# Substitutions in a minibinder against a nuclear transport factor 2 family protein

The target was a nuclear transport factor 2 family protein from Alphaproteobacteria.

Target sequence: MEYWNCGANGRSGARGGNMTDKEIATRLRRLEDREEIRVLVALYSKHVDDHDFSALATLWAPDARYSWKDSPDVTIGGEKVAALLKSRIEPTGPSFHVNHDHVIEFGDDPDHATGLVCAHAETSGPTGQNMAAIRYHDRYVRHGGQWKFAERALAFLYFTPVGDYHEIMRAEHRMRLPNGKTLLAHWPTFQS

Starting binder sequence: EPPRYKDLTLEEFKAVIAEYQRLKRKKRANGGKASPEDQEEIDRLYLIIFSWMFNITLDIDAQ

All structures and binding effects described here were computed, not measured.

## 1. Y46F

With Y46F, computed binding went down relative to the starting design, which remained the reference. In the binder's second helix, either ring lay against target T127, L177 and P178. Elsewhere, binder L47 reached target N179, and binder N55 lost its hydrogen bond to target R88. The local contacts did not explain why removing the hydroxyl mattered.

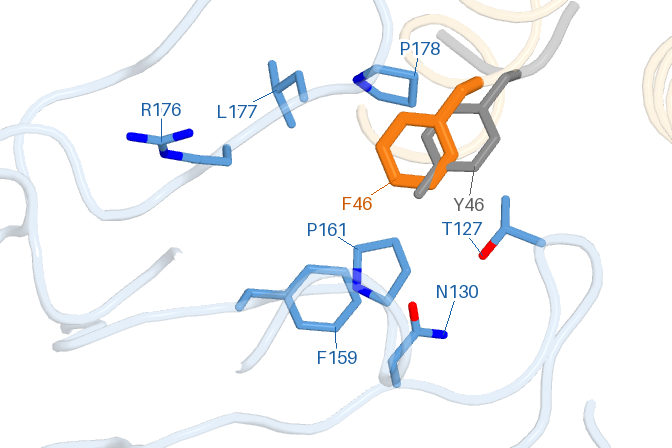
Y46F near target T127, L177 and P178, with the old side chain gray, the new one orange and target residues blue. Each close-up shows one of several predicted models, with close polar atoms joined by dashes; the text goes by what most predictions agree on, which may be fewer bonds.

## 2. I56R

I56R came out far behind in the prediction. In the loop after the second helix, the isoleucine had rested against target W68, and with arginine the binder could not be placed reliably. A compact hydrophobic side chain probably suited the indole better than a long, charged one.

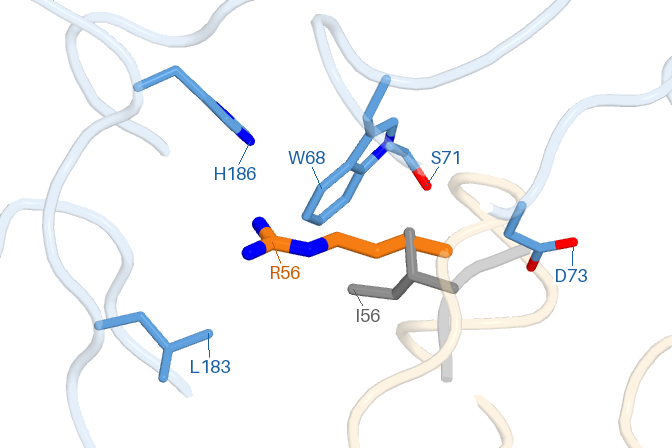
I56R with target W68, D73 and L183.

## 3. T57V

Computed binding dropped sharply with T57V. This loop threonine had hydrogen-bonded to target D73 through both backbone and side chain, whereas the variant had no dependable bound arrangement. Valine has nearly the same shape but carries a methyl in place of the hydroxyl, which suggested that the polar interaction was important.

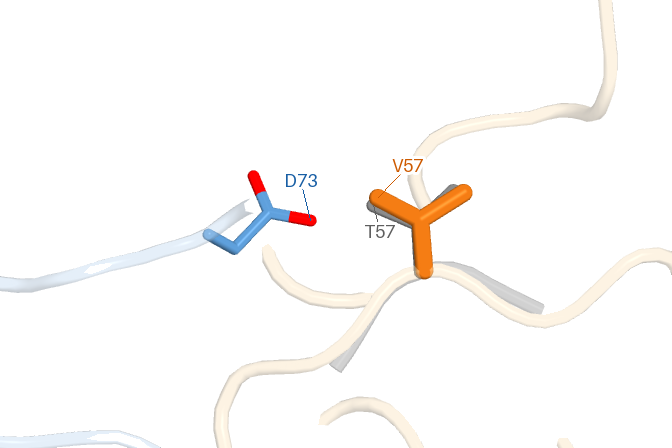
T57V beside target D73.

## 4. L58Y

The L58Y variant fell behind the reference in the prediction. Further along the same binder loop, tyrosine kept the contact that leucine had made with target L183. A larger, more polar ring may have been a poorer partner for that aliphatic side chain, but the contacts showed no clear cause.

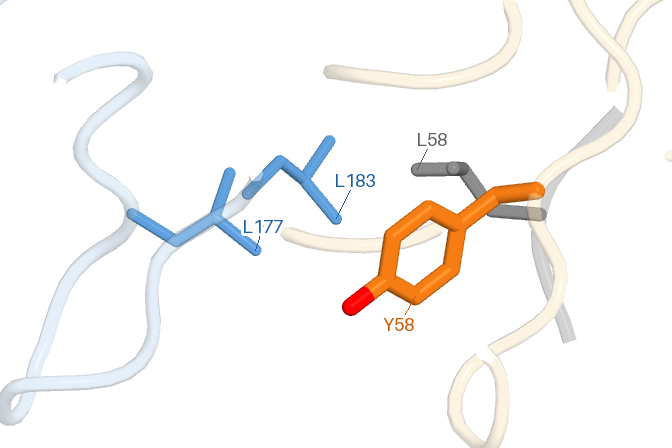
L58Y with target L177 and L183.

## 5. D43P

D43P lowered computed binding. The aspartate, in the second helix, had touched P178 and N179 in a target loop, and proline retained only N179. Besides giving up that packing, proline lacks a backbone amide hydrogen and may have disturbed the helix.

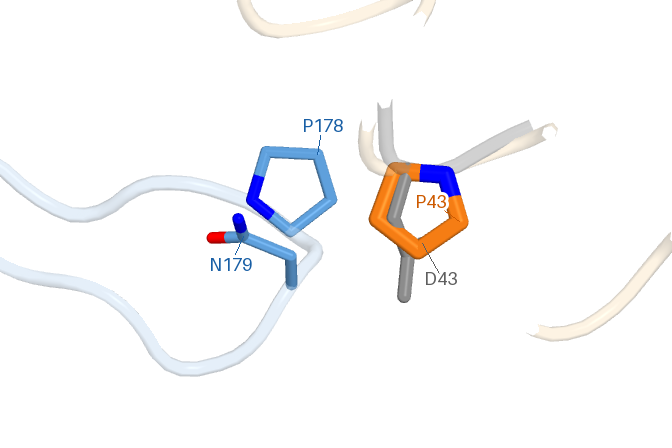
D43P beside target P178 and N179.

## 6. N55Y

The prediction put N55Y far behind. Just past the second helix, the asparagine had hydrogen-bonded to target T75 and R88 while leaning on L84. Tyrosine left the binder's placement uncertain, plausibly because its ring could neither fit the space nor reproduce the hydrogen bonds of a short amide.

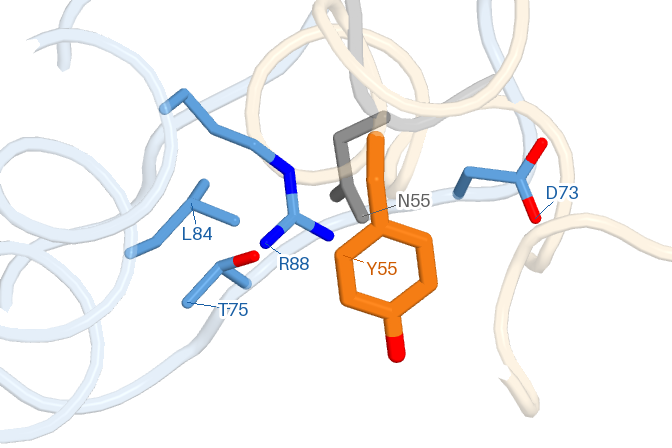
N55Y laid onto the reference's pose, with target T75, L84 and R88.

## 7. D43Q

Computed binding went down with D43Q. Like proline at this helical position, glutamine stayed against target N179 but lost P178. Since glutamine is comfortable in helices, backbone disruption could hardly explain both results, and the short reach or negative charge of aspartate seemed a likelier common factor.

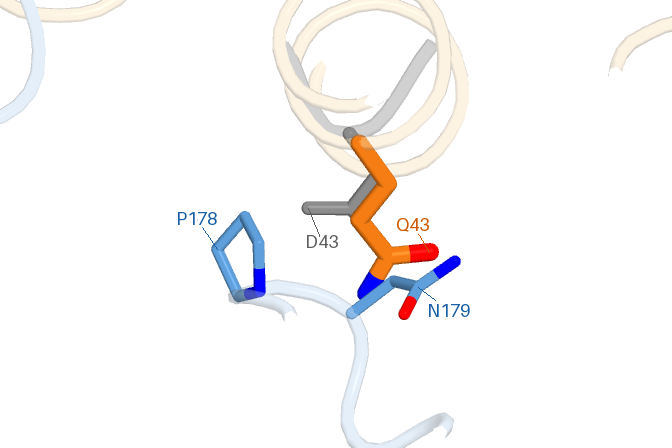
D43Q beside target P178 and N179.

## 8. D43Y

D43Y came out behind in the prediction. Where aspartate had met target P178 and N179, the tyrosine variant gave no trustworthy geometry from which to read contacts. The result was consistent with a preference for a small acidic residue, without separating size from charge.

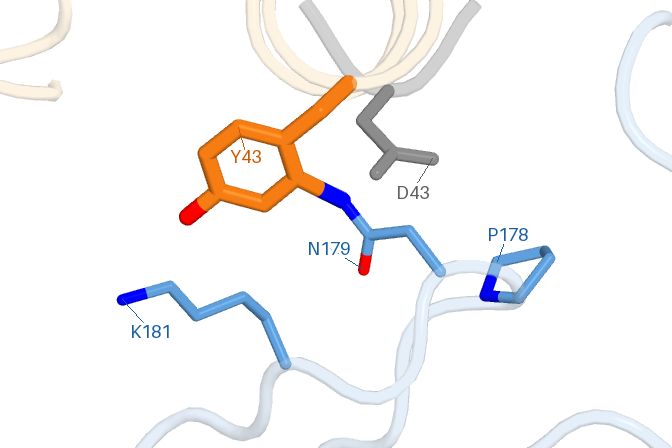
D43Y with target P178, N179 and K181.

## 9. K6Y

With K6Y, computed binding fell. In the binder's N-terminal loop, lysine had lain against target D73 and formed a salt bridge with it, alongside a backbone hydrogen bond to target R88. The variant's position on the target was unresolved. Neutral tyrosine could not replace the charge pairing, which may have accounted for the loss.

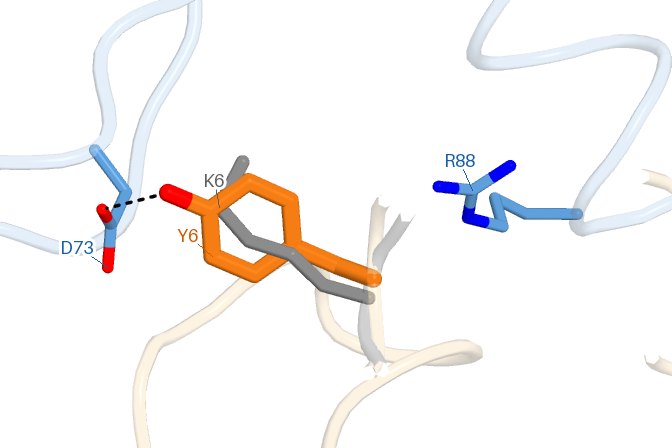
K6Y with target D73 and R88.

## 10. L47R

L47R finished behind the reference in the prediction. The second-helix leucine had covered target L177 and P178. Arginine gave up that packing and brought a positive charge close to target K181, while binder D43 lost touch with target P178. Lost hydrophobic contact and charge repulsion probably both contributed.

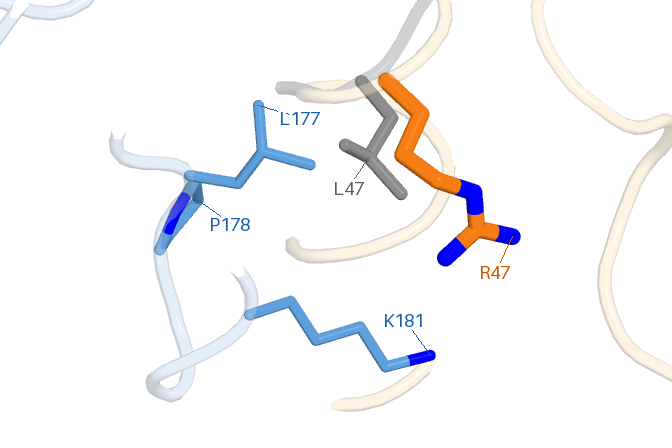
L47R with target L177, P178 and K181.

## 11. L10V

Computed binding went up with L10V, and this variant became the reference. In the first helix, leucine had only grazed target S87, and valine made no persistent target contact at all. The contacts therefore did not explain the gain, although a shorter side chain might have let the helix settle differently.

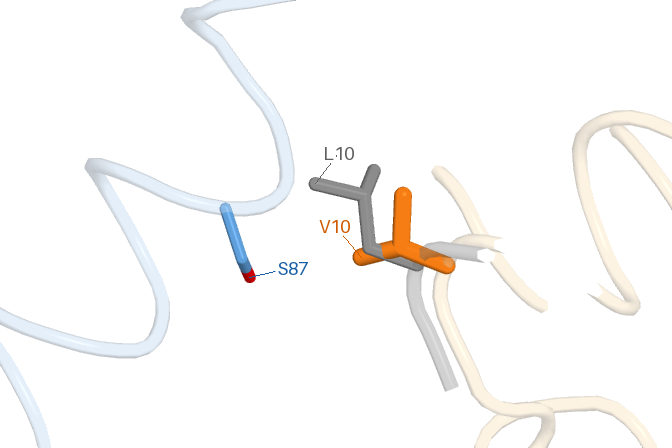
L10V near target S87.

## 12. T57R

T57R, made on the new reference, sent computed binding down steeply. Arginine kept the loop's backbone hydrogen bond to target D73 and replaced threonine's side-chain hydrogen bond with packing and a salt bridge to the same residue. Favorable as that looked, it did not compensate. Together with T57V, this suggested that the site needed a hydroxyl held close to the backbone more than a complementary charge.

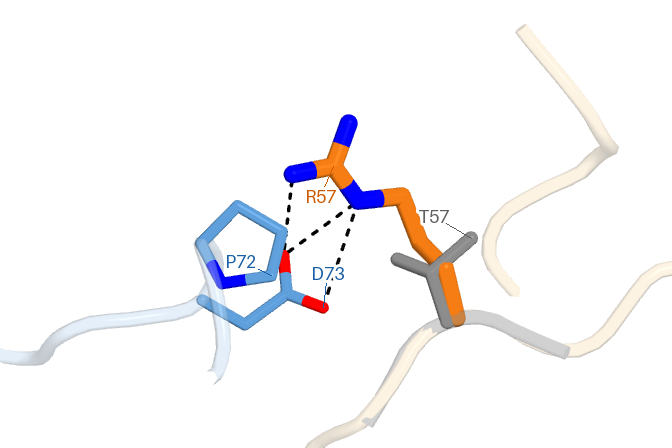
T57R with target P72 and D73.

## 13. N55S

N55S came out behind in the prediction. In the current reference, the asparagine hydrogen-bonded to target T75 and touched L84. Serine kept the L84 contact but lost the hydrogen bond, presumably because it was too short. With tyrosine also disfavored, this loop position appeared to need a polar group at a particular distance.

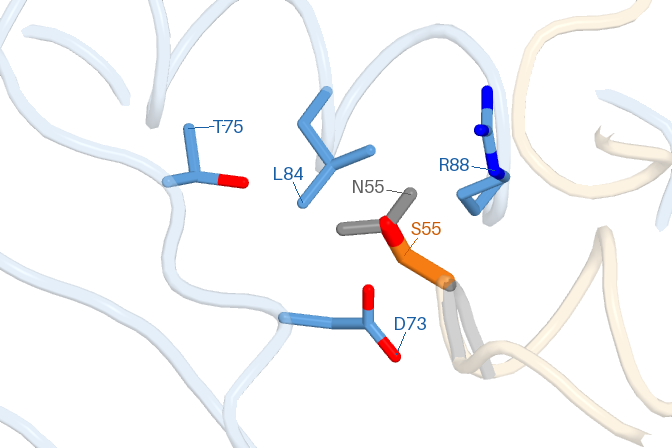
N55S with target T75, L84 and R88.

## 14. Y46S

The Y46S variant came out ahead in the prediction and became the reference, with L10V retained. Serine kept contact with target P178 but gave up the ring's contacts with T127 and L177. Around it, binder L47 gained target N179, binder F50 gained target P178, and binder M53 gained target P91. Binder D43 lost a hydrogen bond to target N179, and binder F54 no longer touched target F156.

Removing the ring may have allowed the second helix to seat more favorably, which phenylalanine, being almost as bulky as tyrosine, would not have done.

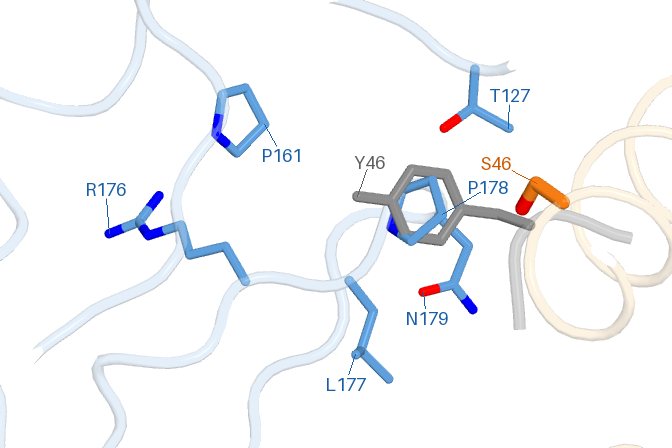
Y46S with target T127, L177, P178 and N179.

## 15. A62M

A62M left computed binding essentially unchanged and was not carried forward. Near the binder's C-terminus, alanine had made no lasting target contact, and methionine merely brushed target K181. Binder L47 also picked up target P178, but these additions apparently mattered little.

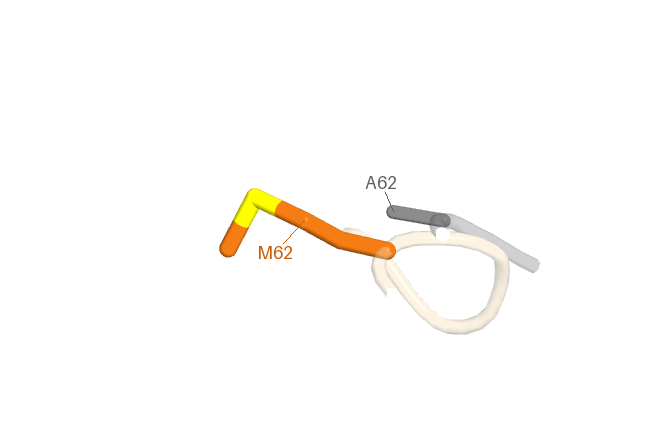
A62M, with no target residue near enough to be drawn.

## 16. F50K

Computed binding fell a long way with F50K. From the second helix, phenylalanine had nestled among target W68, F159, L177 and P178, and with lysine no convincing complex emerged. The substitution removed a broad aromatic surface and would have put a charge among nonpolar residues, both likely to be costly.

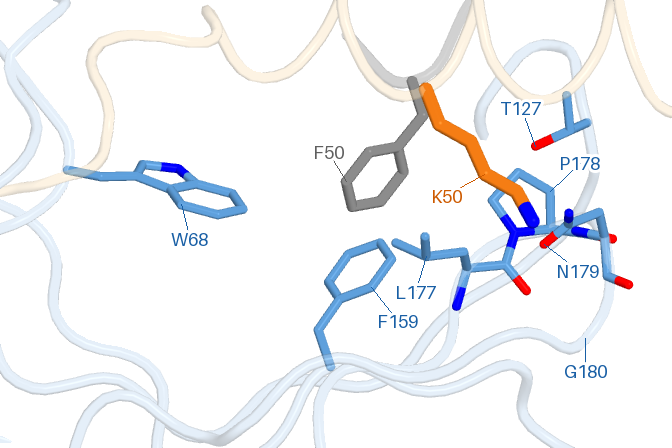
F50K laid onto the reference's pose, with target W68, F159, L177 and P178.

## 17. F13G

F13G raised computed binding and joined L10V and Y46S in the reference. Neither phenylalanine nor glycine at this first-helix position had a sustained contact with the target. However, binder V10 now met target S87 and binder I17 reached target P91, while binder W52 lost target S87. Glycine usually destabilizes helices, so the benefit was probably indirect, with the missing ring letting neighboring residues approach the target.

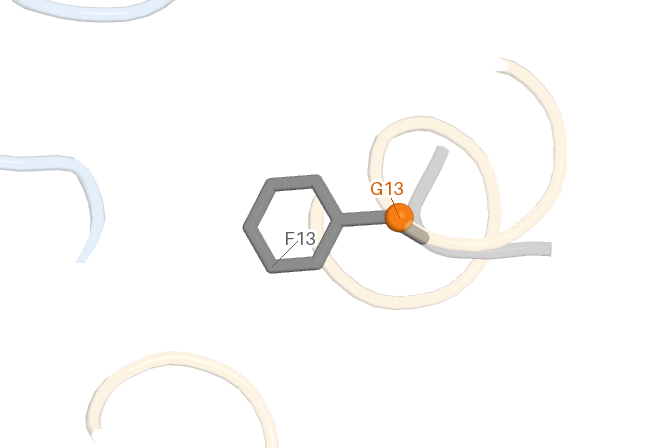
F13G, with no target residue within drawing range.

## 18. S46Y

Restoring tyrosine with S46Y put the variant behind in the prediction, so serine stayed. The ring kept target P178 and regained T127. Binder Q21 formed a hydrogen bond to the backbone of target P126, and binder L47 and F54 reached target K181 and F156, respectively. In exchange, binder V10, L47 and F50 lost target S87, N179 and P178, respectively.

The lost contacts were ones that had appeared with Y46S and F13G, supporting the idea that a small residue here helped the rest of the binder fit.

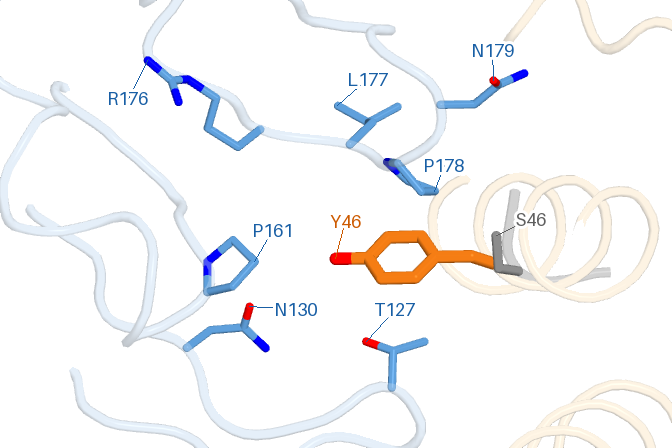
S46Y with target T127, P178 and N179.

## The final design and what the target wants

The best design carried L10V/F13G/Y46S and came out far ahead of the starting design in the prediction, with a confidently modelled interface.

Final binder sequence: EPPRYKDLTVEEGKAVIAEYQRLKRKKRANGGKASPEDQEEIDRLSLIIFSWMFNITLDIDAQ

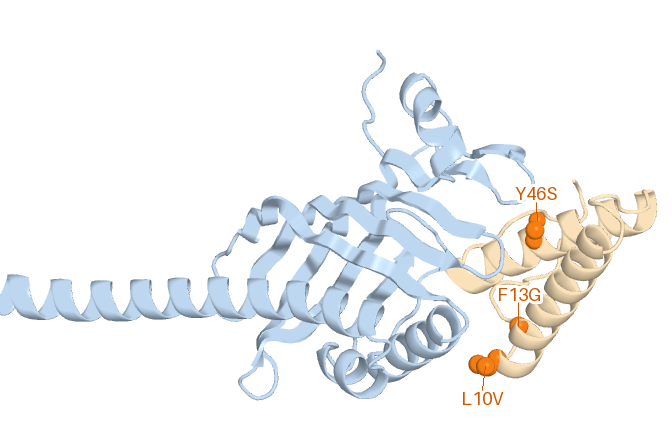
The final complex, with the target pale blue, the binder pale orange and the L10V/F13G/Y46S changes as orange spheres.

The predictions favored a hydrophobic center, with binder F50 and F54 against target W68 and F159, binder I56 against W68, and binder L47 against target L177 and P178. Positive charges at 47, 50 and 56 were all disfavored. Binder I17, Y20, I49, W52 and M53 extended the interface across target R88, P91, P126 and T127, although these positions, like F54, were never varied.

Around that center, the predictions favored closely matched polar groups: binder T57 hydrogen-bonded to target D73, binder N55 hydrogen-bonded to target T75, and binder D43 lay beside target N179. Lysine was preferred to tyrosine at binder position 6, near target D73, with which the untested binder R4 kept a salt bridge. Replacing T57 or N55 lowered computed binding even when the new residue had a similar shape, stayed polar or added a salt bridge.

Finally, the predictions favored less bulk at binder positions 10, 13 and 46, as valine, glycine and serine, probably because this let neighboring residues fit better. They pointed toward keeping the hydrophobic center uncharged, preserving the hydrogen-bonding side chains at 55 and 57, and avoiding an aromatic ring at 46.